Target, a DUF739 family protein from Dialister (possibly one domain of it): MRGKERPKFKYDYLRGFIRENFETLANYASFLGISPSTLNDRLNGNTSFTQDDIYKTANFALDRKLTAAEVDLLFFNF

Starting antibody Fv, numbered sequentially along each chain (H: heavy, L: light; target residues have no prefix): VH: EVKLEESGGGLVQPGGSMKLSCVASGIDISDYRMSWVRQSPEKGLEWVAEIDRESNNYATHYAASVKGRFTISRDDSKSSVYLQMNNLRPEDTGIYYCTTGTGGTPPRNYWGQGTSLTVSS VL: DIVLTQSPASLAVSLGQRATISCRASESLSGDGVNFMNWFQQRPGQPPKLLIYASSLRKSGVPARFSGSGSGTDFSLNIHPMEEDDTAMYFCQQYRELPWTFGGGTKLEIK

Predicted structure:
């Protein structure tokens, strides 16, 4: 897949999740341990969310774990 | 605006009983794990009990100091949380807060103003 | 139970200067890249208010002069510059494991 155009995921649901649960992109960026500009690159599809980003979100963003369906909607939506 | 409002505190003799209520407005508490936290000058802030959502079968947990004497419950249709306190002791004296904010990383952390309980002869 | 030890118990700081409050845990509060530590402010006559979660994430509406840091067993809350409104009790709280526990508190005042 490197060197080829990869699928461009849509993050509209993730943006809504961030607004609801972190209030700002800056807070979510800090939660992931990345810069706001790095988060913007990921949200715009210029770079991929890592397994670590998804794991942290799925397990620690709420006071419960996200379901597989929720993870799919947030990170793997076309 | 979110508001948690506790009531039911007062003066009670050792060995007595009291029931605290917490009514929420501006949020849907069915989405939240709800807790009671108490505060006294002697012990500071102390988590007392929690009750989870319907999705986790309303699972409850208690501090060792209150287990067997206190019962937390909720009625999501009334937007309410309760704490039944039996066999009260002087060390149960304090301000009791209803809160969403003790067992996780909730960016939406809410506390009530508290209701005062005094257990004294 | 995880015991949280705050220091100092009381602190007086001049306006505009830096206040530093420590919280030490009896067991690590770190796991899977997350620090399970909150900081609360309690002004006189008010309930506690969340300032910092996950050791370093500032709650929305909390001024940038508040910052949290640390990992493992050692954490700190930093307030710079100190303002008059910052006179309050400050508590750390762990949420790594039941029972959820709080530090004993630090009283912060203007010198």
């Amino acid at each position: 897949m490197r060197g080829k155009e990869r699928p461009k995921f849509k993050y509209d649901y993730l943006r809504g999740f961030i607004r609801e649960n972190f209030e700002t992109l800056a807070n979510y960026a800090s939660f992931l341990g990345i810069s706001p500009s790095t988060l913007n690159d990921r949200l715009n599809g210029n770079t991929s969310f890592t397994q670590d980003d998804i794991y942290k979100t799925a397990n620690f963003a709420l006071d419960r774990k996200l379901t597989a369906a929720e993870v799919d909607l947030l990170f793997f939506n076309f | 605006e979110v508001k948690l409002e506790e009531s039911g505190g007062g003066l009670v003799q050792p060995g007595g009983s009291m029931k605290l209520s917490c009514v929420a407005s501006g949020i849907d508490i069915s989405d939240y794990r709800m807790s009671w936290v108490r505060q006294s000058p002697e012990k500071g802030l102390e988590w007392v009990a929690e009750i989870d959502r319907e999705s986790n079968n309303y699972a409850t947990h208690y501090a060792a100091s209150v287990k067997g004497r206190f019962t937390i419950s909720r009625d999501d249709s009334k937007s309410s949380v309760y704490l039944q306190m039996n066999n009260l002791r002087p060390e149960d004296t304090g301000i009791y807060y209803c809160t969403t904010g003790t067992g996780g990383t909730p960016p939406r952390n809410y506390w009530g103003q508290g209701t005062s309980l005094t257990v004294s002869s | 139970d995880i015991v949280l030890t705050q220091s100092p118990a009381s602190l007086a700081v001049s306006l505009g200067q830096r206040a530093t409050i420590s919280c030490r845990a009896s067991e690590s509060l770190s796991g899977d890249g997350v620090n399970f530590m909150n900081w609360f402010q309690q002004r006189p006559g008010q309930p506690p208010k969340l300032l910092i979660y996950a050791s370093s994430l500032r709650k929305s509406g909390v001024p940038a002069r508040f910052s949290g840091s640390g990992s493992g067993t050692d954490f700190s809350l930093n307030i710079h510059p100190m303002e008059e409104d910052d006179t309050a009790m400050y508590f750390c709280q762990q949420y790594r494991e039941l029972p959820w526990t709080f530090g004993g508190g630090t009283k912060l005042e203007i010198k």

All structures and binding effects here were predicted by a model, and none is an experimental finding.

## Candidate 1

Given H:R33K/L:M37L/L:L57N/L:W100Y, the model expected weaker binding than for the starting design, which remained the baseline. H:R33 in CDR-H1 had hydrogen-bonded to the backbone of D63, and L:L57 in CDR-L2 had packed against the helical residues S30 and F31. L:M37 and L:W100 had made no steady contact.

The candidate could not be placed reliably on the target, so its new contacts were unknown. A polar asparagine may have been a poor substitute for leucine beside an aromatic ring, but the edits could not be separated.

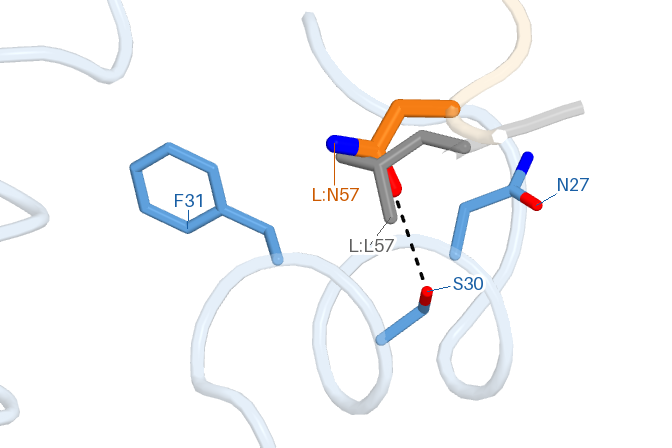
L:L57N near N27, S30 and F31, with the old side chain in gray, the new one in orange and target residues in blue. Here and below, any dashes link polar atoms that lie close in one sampled model; the text goes by what most predictions agree on, which may be fewer bonds.

## Candidate 2

With H:R33E/L:S60M in place, the binder was predicted to hold the target less well, and the baseline stood. Glutamate replaced the arginine that had donated a hydrogen bond to the D63 backbone. It could not act as such a donor, and its charge may have repelled D63. In CDR-L2, L:S60 had rested against E23 and bonded to it through its backbone, which methionine could in principle also do. No dependable pose emerged to test either idea.

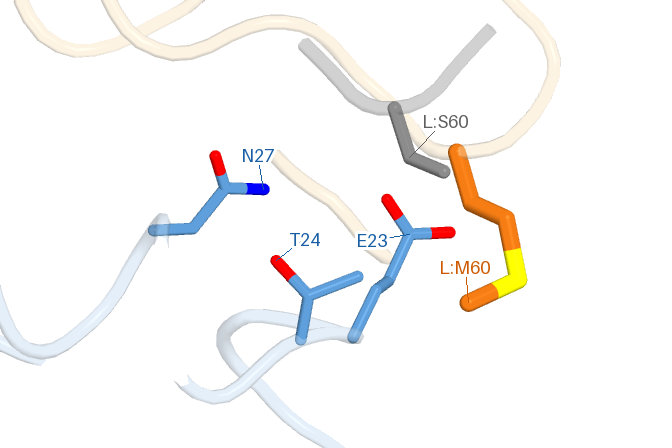
L:S60M with E23, T24 and N27.

## Candidate 3

The H:R33T/L:Y53D variant showed reduced predicted binding and was dropped. Threonine was probably too short to reproduce the arginine's bond to D63. The framework residue L:Y53 had only grazed F22 and N27, but aspartate exchanged its ring for a negative charge near a phenylalanine and the acidic E23. Either edit could have been costly, and the binding mode was too uncertain to say which.

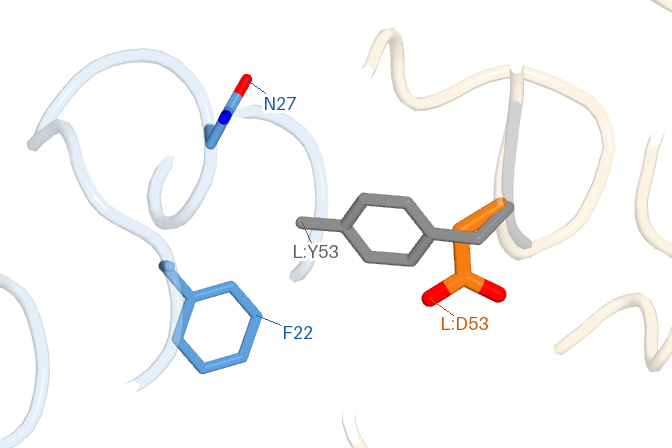
L:Y53D with F22 and N27, the variant laid onto the earlier design's pose.

## Candidate 4

Binding-wise, H:R33I/L:D32F/L:G33N/L:F36Y was predicted to be impaired, and it was not kept. In CDR-L1, L:D32 had hydrogen-bonded to Y55 and packed against Y55 and F60. L:G33 had brushed K56, and L:F36 had leaned on F60.

The new residues all added bulk to this loop, while isoleucine at H:33 offered no side-chain donor for D63. Crowding against the target's helix was one possible cause, although the model did not settle on a pose.

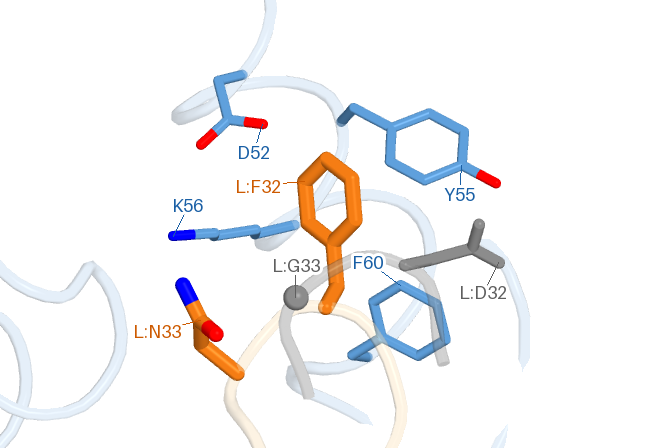
L:D32F/L:G33N with D52, Y55, K56 and F60.

## Candidate 5

Set against the baseline, H:P106S/H:P107A came out better in predicted binding and replaced it. In CDR-H3, H:P106 had made no steady contact, and H:P107 had packed on N21 and F22. Afterwards H:S106 lightly touched N21, while H:A107 formed a backbone-to-backbone hydrogen bond with N21 and packed on E23.

Proline lacks a backbone NH and restricts a loop's shape, so removing the pair plausibly let CDR-H3 settle against the target's main chain. Other contacts shifted too. L:Y53 bonded to the F22 backbone, L:L57 traded F31 for F22, and H:R53 in CDR-H2 gained packing on R64.

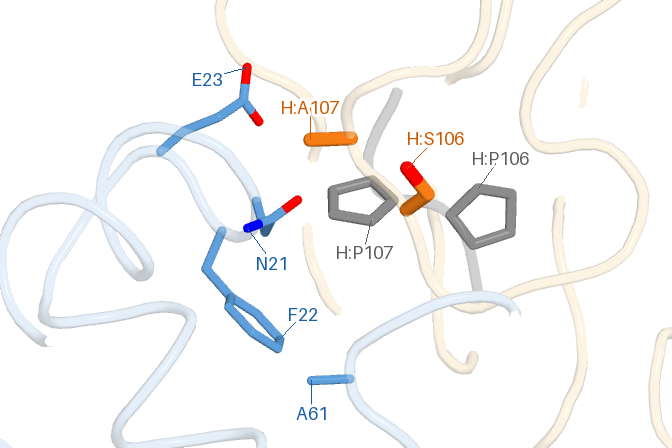
H:P106S/H:P107A with N21, F22, E23 and A61.

## Candidate 6

Given H:R33K/L:L57N, the model expected much weaker binding, so candidate 5 stayed the baseline. There, H:R33 lay against D63 and bonded to its backbone, while L:L57 packed on F22, N27 and S30. The edited binder had no trustworthy pose.

The pair had also appeared in candidate 1, and here it produced a loss without the other edits. Lysine preserved the positive charge, whereas asparagine gave up a hydrophobic surface. That made L:L57N the likelier cause on chemical grounds alone.

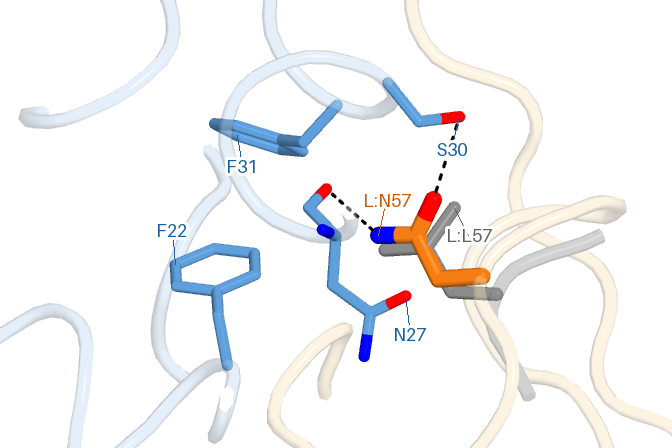
L:L57N with F22, N27, S30 and F31.

## Candidate 7

With H:R33S/L:S60Q in place, binding was modelled as worse, and neither edit was carried forward. L:Q60 retained the serine's backbone hydrogen bond to E23 and its packing there. H:S33, however, lost the arginine's bond and packing and only skimmed D63. The contacts therefore pointed to H:33, where a long, positive side chain seemed better suited to this acidic loop residue than a short, neutral one.

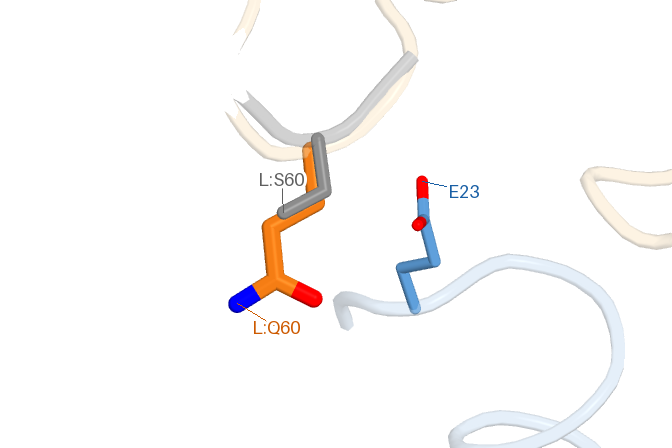
L:S60Q beside E23.

## Candidate 8

The L:G31Q/L:S56G/L:L57V/L:R58A variant showed sharply reduced predicted binding and was discarded. L:G31 had made no steady contact. In CDR-L2, L:S56 had grazed S30, L:L57 had covered F22, N27 and S30, and L:R58 had bonded to N27 through its backbone.

The model found no convincing placement. Alanine could in principle have kept the backbone bond, but valine may have been too short for the leucine's patch, and glycine may have loosened the loop.

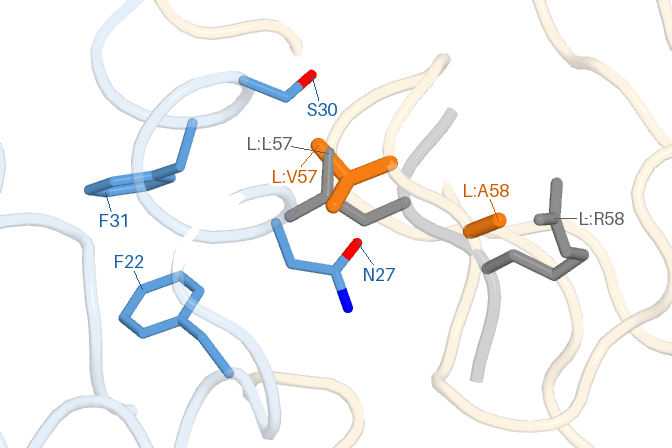
L:L57V/L:R58A with F22, N27, S30 and F31.

## Candidate 9

Binding-wise, H:T105V/L:L57N was predicted to be severely impaired, leaving the baseline unchanged. H:T105 in CDR-H3 had packed on F31 and hydrogen-bonded to the F60 backbone. Valine kept its shape but lacked its hydroxyl, and asparagine again displaced the leucine that lay on F22, N27 and S30. The pose was unresolved. Because L:L57N had already accompanied losses with other partners, this result said little about valine itself.

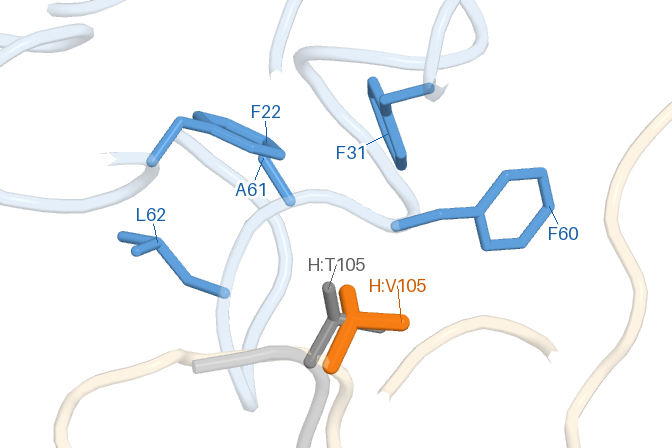
H:T105V with F22, F31, F60, A61 and L62.

## Candidate 10

Compared with the baseline, H:T102G/L:D32A was far worse in predicted binding and was set aside. H:T102 in CDR-H3 had no steady contact, while L:D32 had bonded to Y55 and packed on Y55 and F60. No reliable complex was obtained. Alanine may have removed a polar anchor that this baseline needed, or glycine may have made CDR-H3 too mobile in this sequence context.

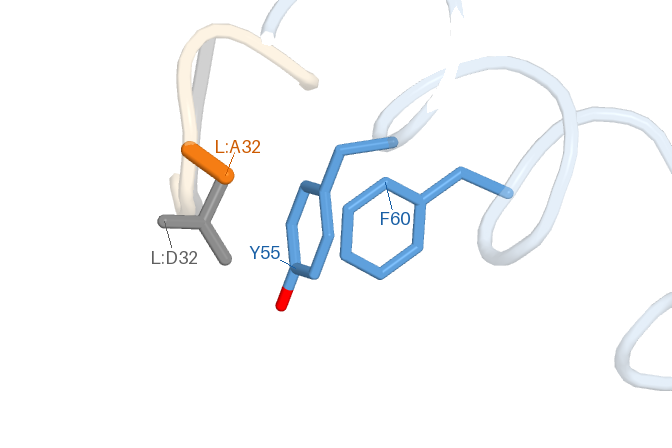
L:D32A with Y55 and F60.

## Candidate 11

Given L:G31I/L:R58L, the model expected improved binding, and this became the baseline. Where glycine had made no steady contact, L:I31 packed on F60, a good match between an aliphatic side chain and an aromatic ring. L:L58 kept the backbone hydrogen bond to N27, which evidently did not require arginine.

L:D32 lost its packing on F60, L:V34 gained packing on K56, and L:S60 added a hydrogen bond to E23. The isoleucine offered the more direct explanation, though neither edit was tested alone.

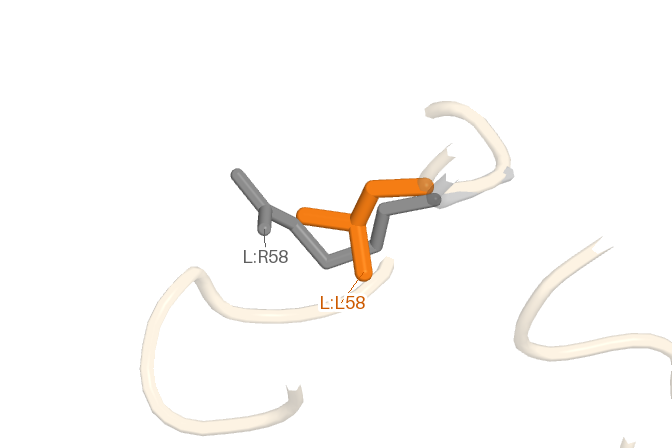
L:R58L, with no target residue close enough to be drawn.

## Candidate 12

With H:Y32F/H:R33K/H:T102G/H:T105V in place, the binder was predicted to bind better, and all four edits entered the baseline. H:T105 had bonded to the F60 backbone and packed on A61. H:V105 packed on F22 and F31 and paired its main chain with those of F60 and A61. A fully nonpolar side chain plausibly suited the phenylalanines, with the backbone supplying the hydrogen bonds.

H:K33 still packed on D63, but bonded to it through its own backbone, where the arginine had bonded to the target's. H:F32 newly grazed D63, and H:G102 touched it as lightly as the threonine had. Elsewhere, H:S106 gained bonds to N21 and the A61 backbone, and H:R53 to the D63 backbone.

No edit could be credited individually. Still, H:R33K, H:T102G and H:T105V had each appeared in losing candidates, so those losses probably reflected their companion edits or the earlier baselines.

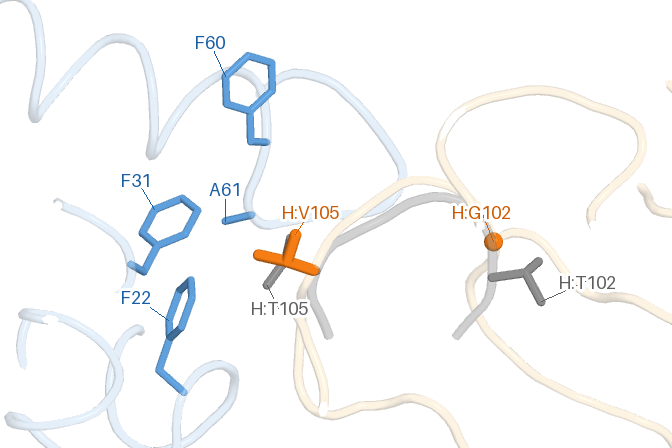
H:T102G/H:T105V with F22, F31, F60 and A61.

## Candidate 13

The L:D32S/L:N35S/L:S55A/L:R96L variant showed essentially unchanged predicted binding and was not adopted. In this baseline L:D32 bonded to K56 through its backbone, and serine did the same. The other edited positions made no steady contact before or after. The neutral result was consistent with changing side chains that the interface did not use.

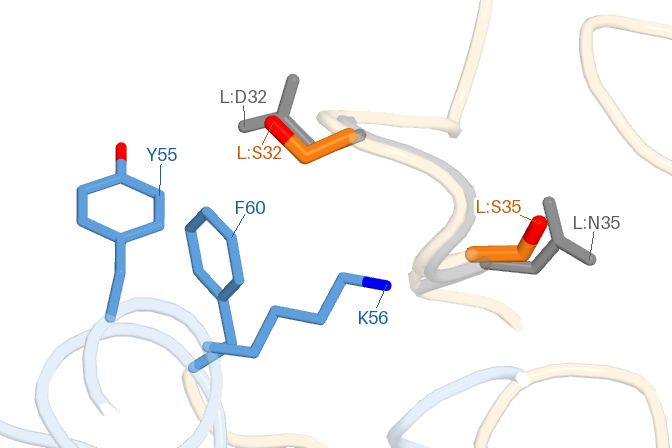
L:D32S/L:N35S with Y55, K56 and F60.

## Candidate 14

Binding-wise, H:R108S/L:I31L/L:L57I/L:S60D was predicted to be greatly impaired, and the baseline held. H:R108 in CDR-H3 had packed on E20 and formed a salt bridge with it, which serine could not replace. L:S60 had hydrogen-bonded to E23, where aspartate would bring like charges together.

The other edits changed the branching of L:I31, on F60, and L:L57, on F22 and N27. The charge changes looked the harsher ones, but without a credible pose a shape mismatch could not be excluded.

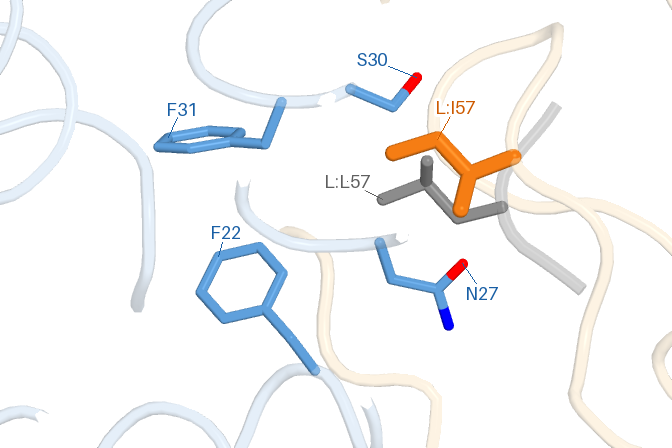
L:L57I with F22, N27, S30 and F31.

## Candidate 15

Relative to the baseline, H:D31E/L:L57N was far worse in predicted binding and was rejected. L:N57 bonded to the N27 backbone and packed on N27, but lost the leucine's contact with F22. H:D31 in CDR-H1 had grazed D63 and R64, whereas H:E31 sat close to the like-charged E20. L:S56 gained a bond to S30, and L:K59 lost its packing on E23.

The new hydrogen bonds apparently did not compensate for lost hydrophobic packing, possible repulsion, or both.

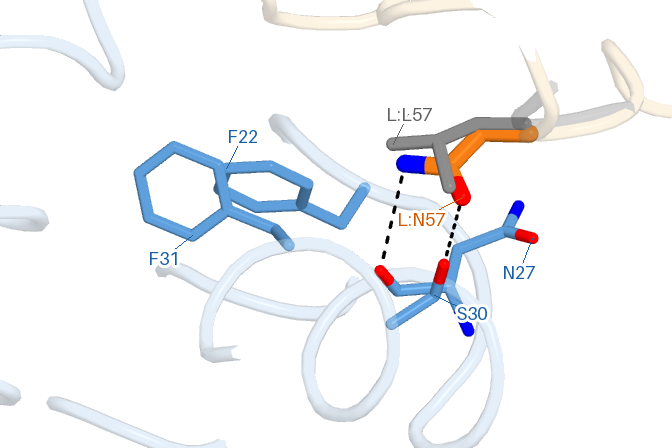
L:L57N with F22, N27, S30 and F31.

## Candidate 16

Given H:D31E/L:D32A, the model expected roughly unaltered binding, and the baseline was retained. H:E31 merely brushed D63, much as the aspartate had. L:A32 exchanged the backbone bond to K56 for packing on F60, and H:R108 gained a bond to N21.

Tolerance of H:D31E here suggested that L:L57N had driven the loss in candidate 15. L:D32A had accompanied a large loss in candidate 10, but the aspartate then still bonded to Y55, so its importance may have depended on the baseline.

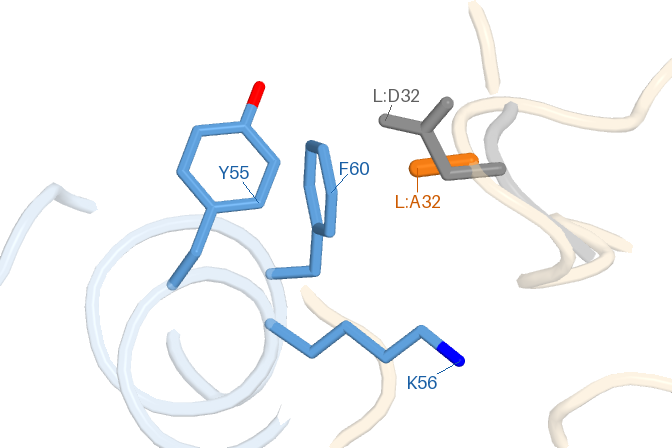
L:D32A with Y55, K56 and F60.

## Final design and target preferences

The best design was candidate 12, which carried H:Y32F/H:R33K/H:T102G/H:T105V/H:P106S/H:P107A/L:G31I/L:R58L. It was predicted to bind far better than the start, with a confidently modelled interface.

Final sequence: VH: EVKLEESGGGLVQPGGSMKLSCVASGIDISDFKMSWVRQSPEKGLEWVAEIDRESNNYATHYAASVKGRFTISRDDSKSSVYLQMNNLRPEDTGIYYCTTGGGGVSARNYWGQGTSLTVSS VL: DIVLTQSPASLAVSLGQRATISCRASESLSIDGVNFMNWFQQRPGQPPKLLIYASSLLKSGVPARFSGSGSGTDFSLNIHPMEEDDTAMYFCQQYRELPWTFGGGTKLEIK

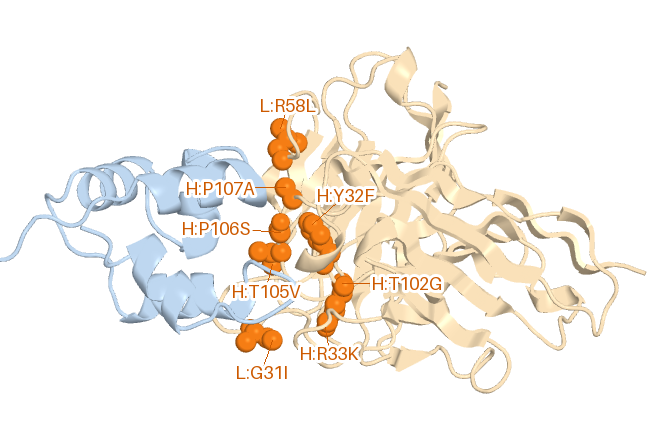
The whole final complex, with the target in pale blue, the binder in pale orange and side chains that differ from the start as orange spheres.

The predictions favored nonpolar cover for the target's helical phenylalanines. H:V105 lay on F22 and F31, L:V34 on F31 and F60, and L:I31 and L:F36 on F60. L:Y53 combined packing on F22 with bonds to its backbone, E23 and N27. Leucine at L:57, against F22 and N27, appeared especially worth keeping: every candidate with asparagine, valine or isoleucine there fared worse, though always alongside other edits.

They also favored small, non-proline residues at H:106 and H:107, in a CDR-H3 whose backbone paired with N21, F60 and A61. Around the acidic residues, they favored positive or hydrogen-bonding partners: H:R108 for E20, L:K59 and L:S60 for E23, and H:R53 with lysine or arginine at H:33 for D63. L:58 and, in the final design, L:32 bonded through their backbones and tolerated other side chains.

The changes the predictions argued against were replacing L:L57, putting neutral or acidic residues at H:33, removing the positive charge opposite E20, and adding negative charge near E23 at L:53 or L:60.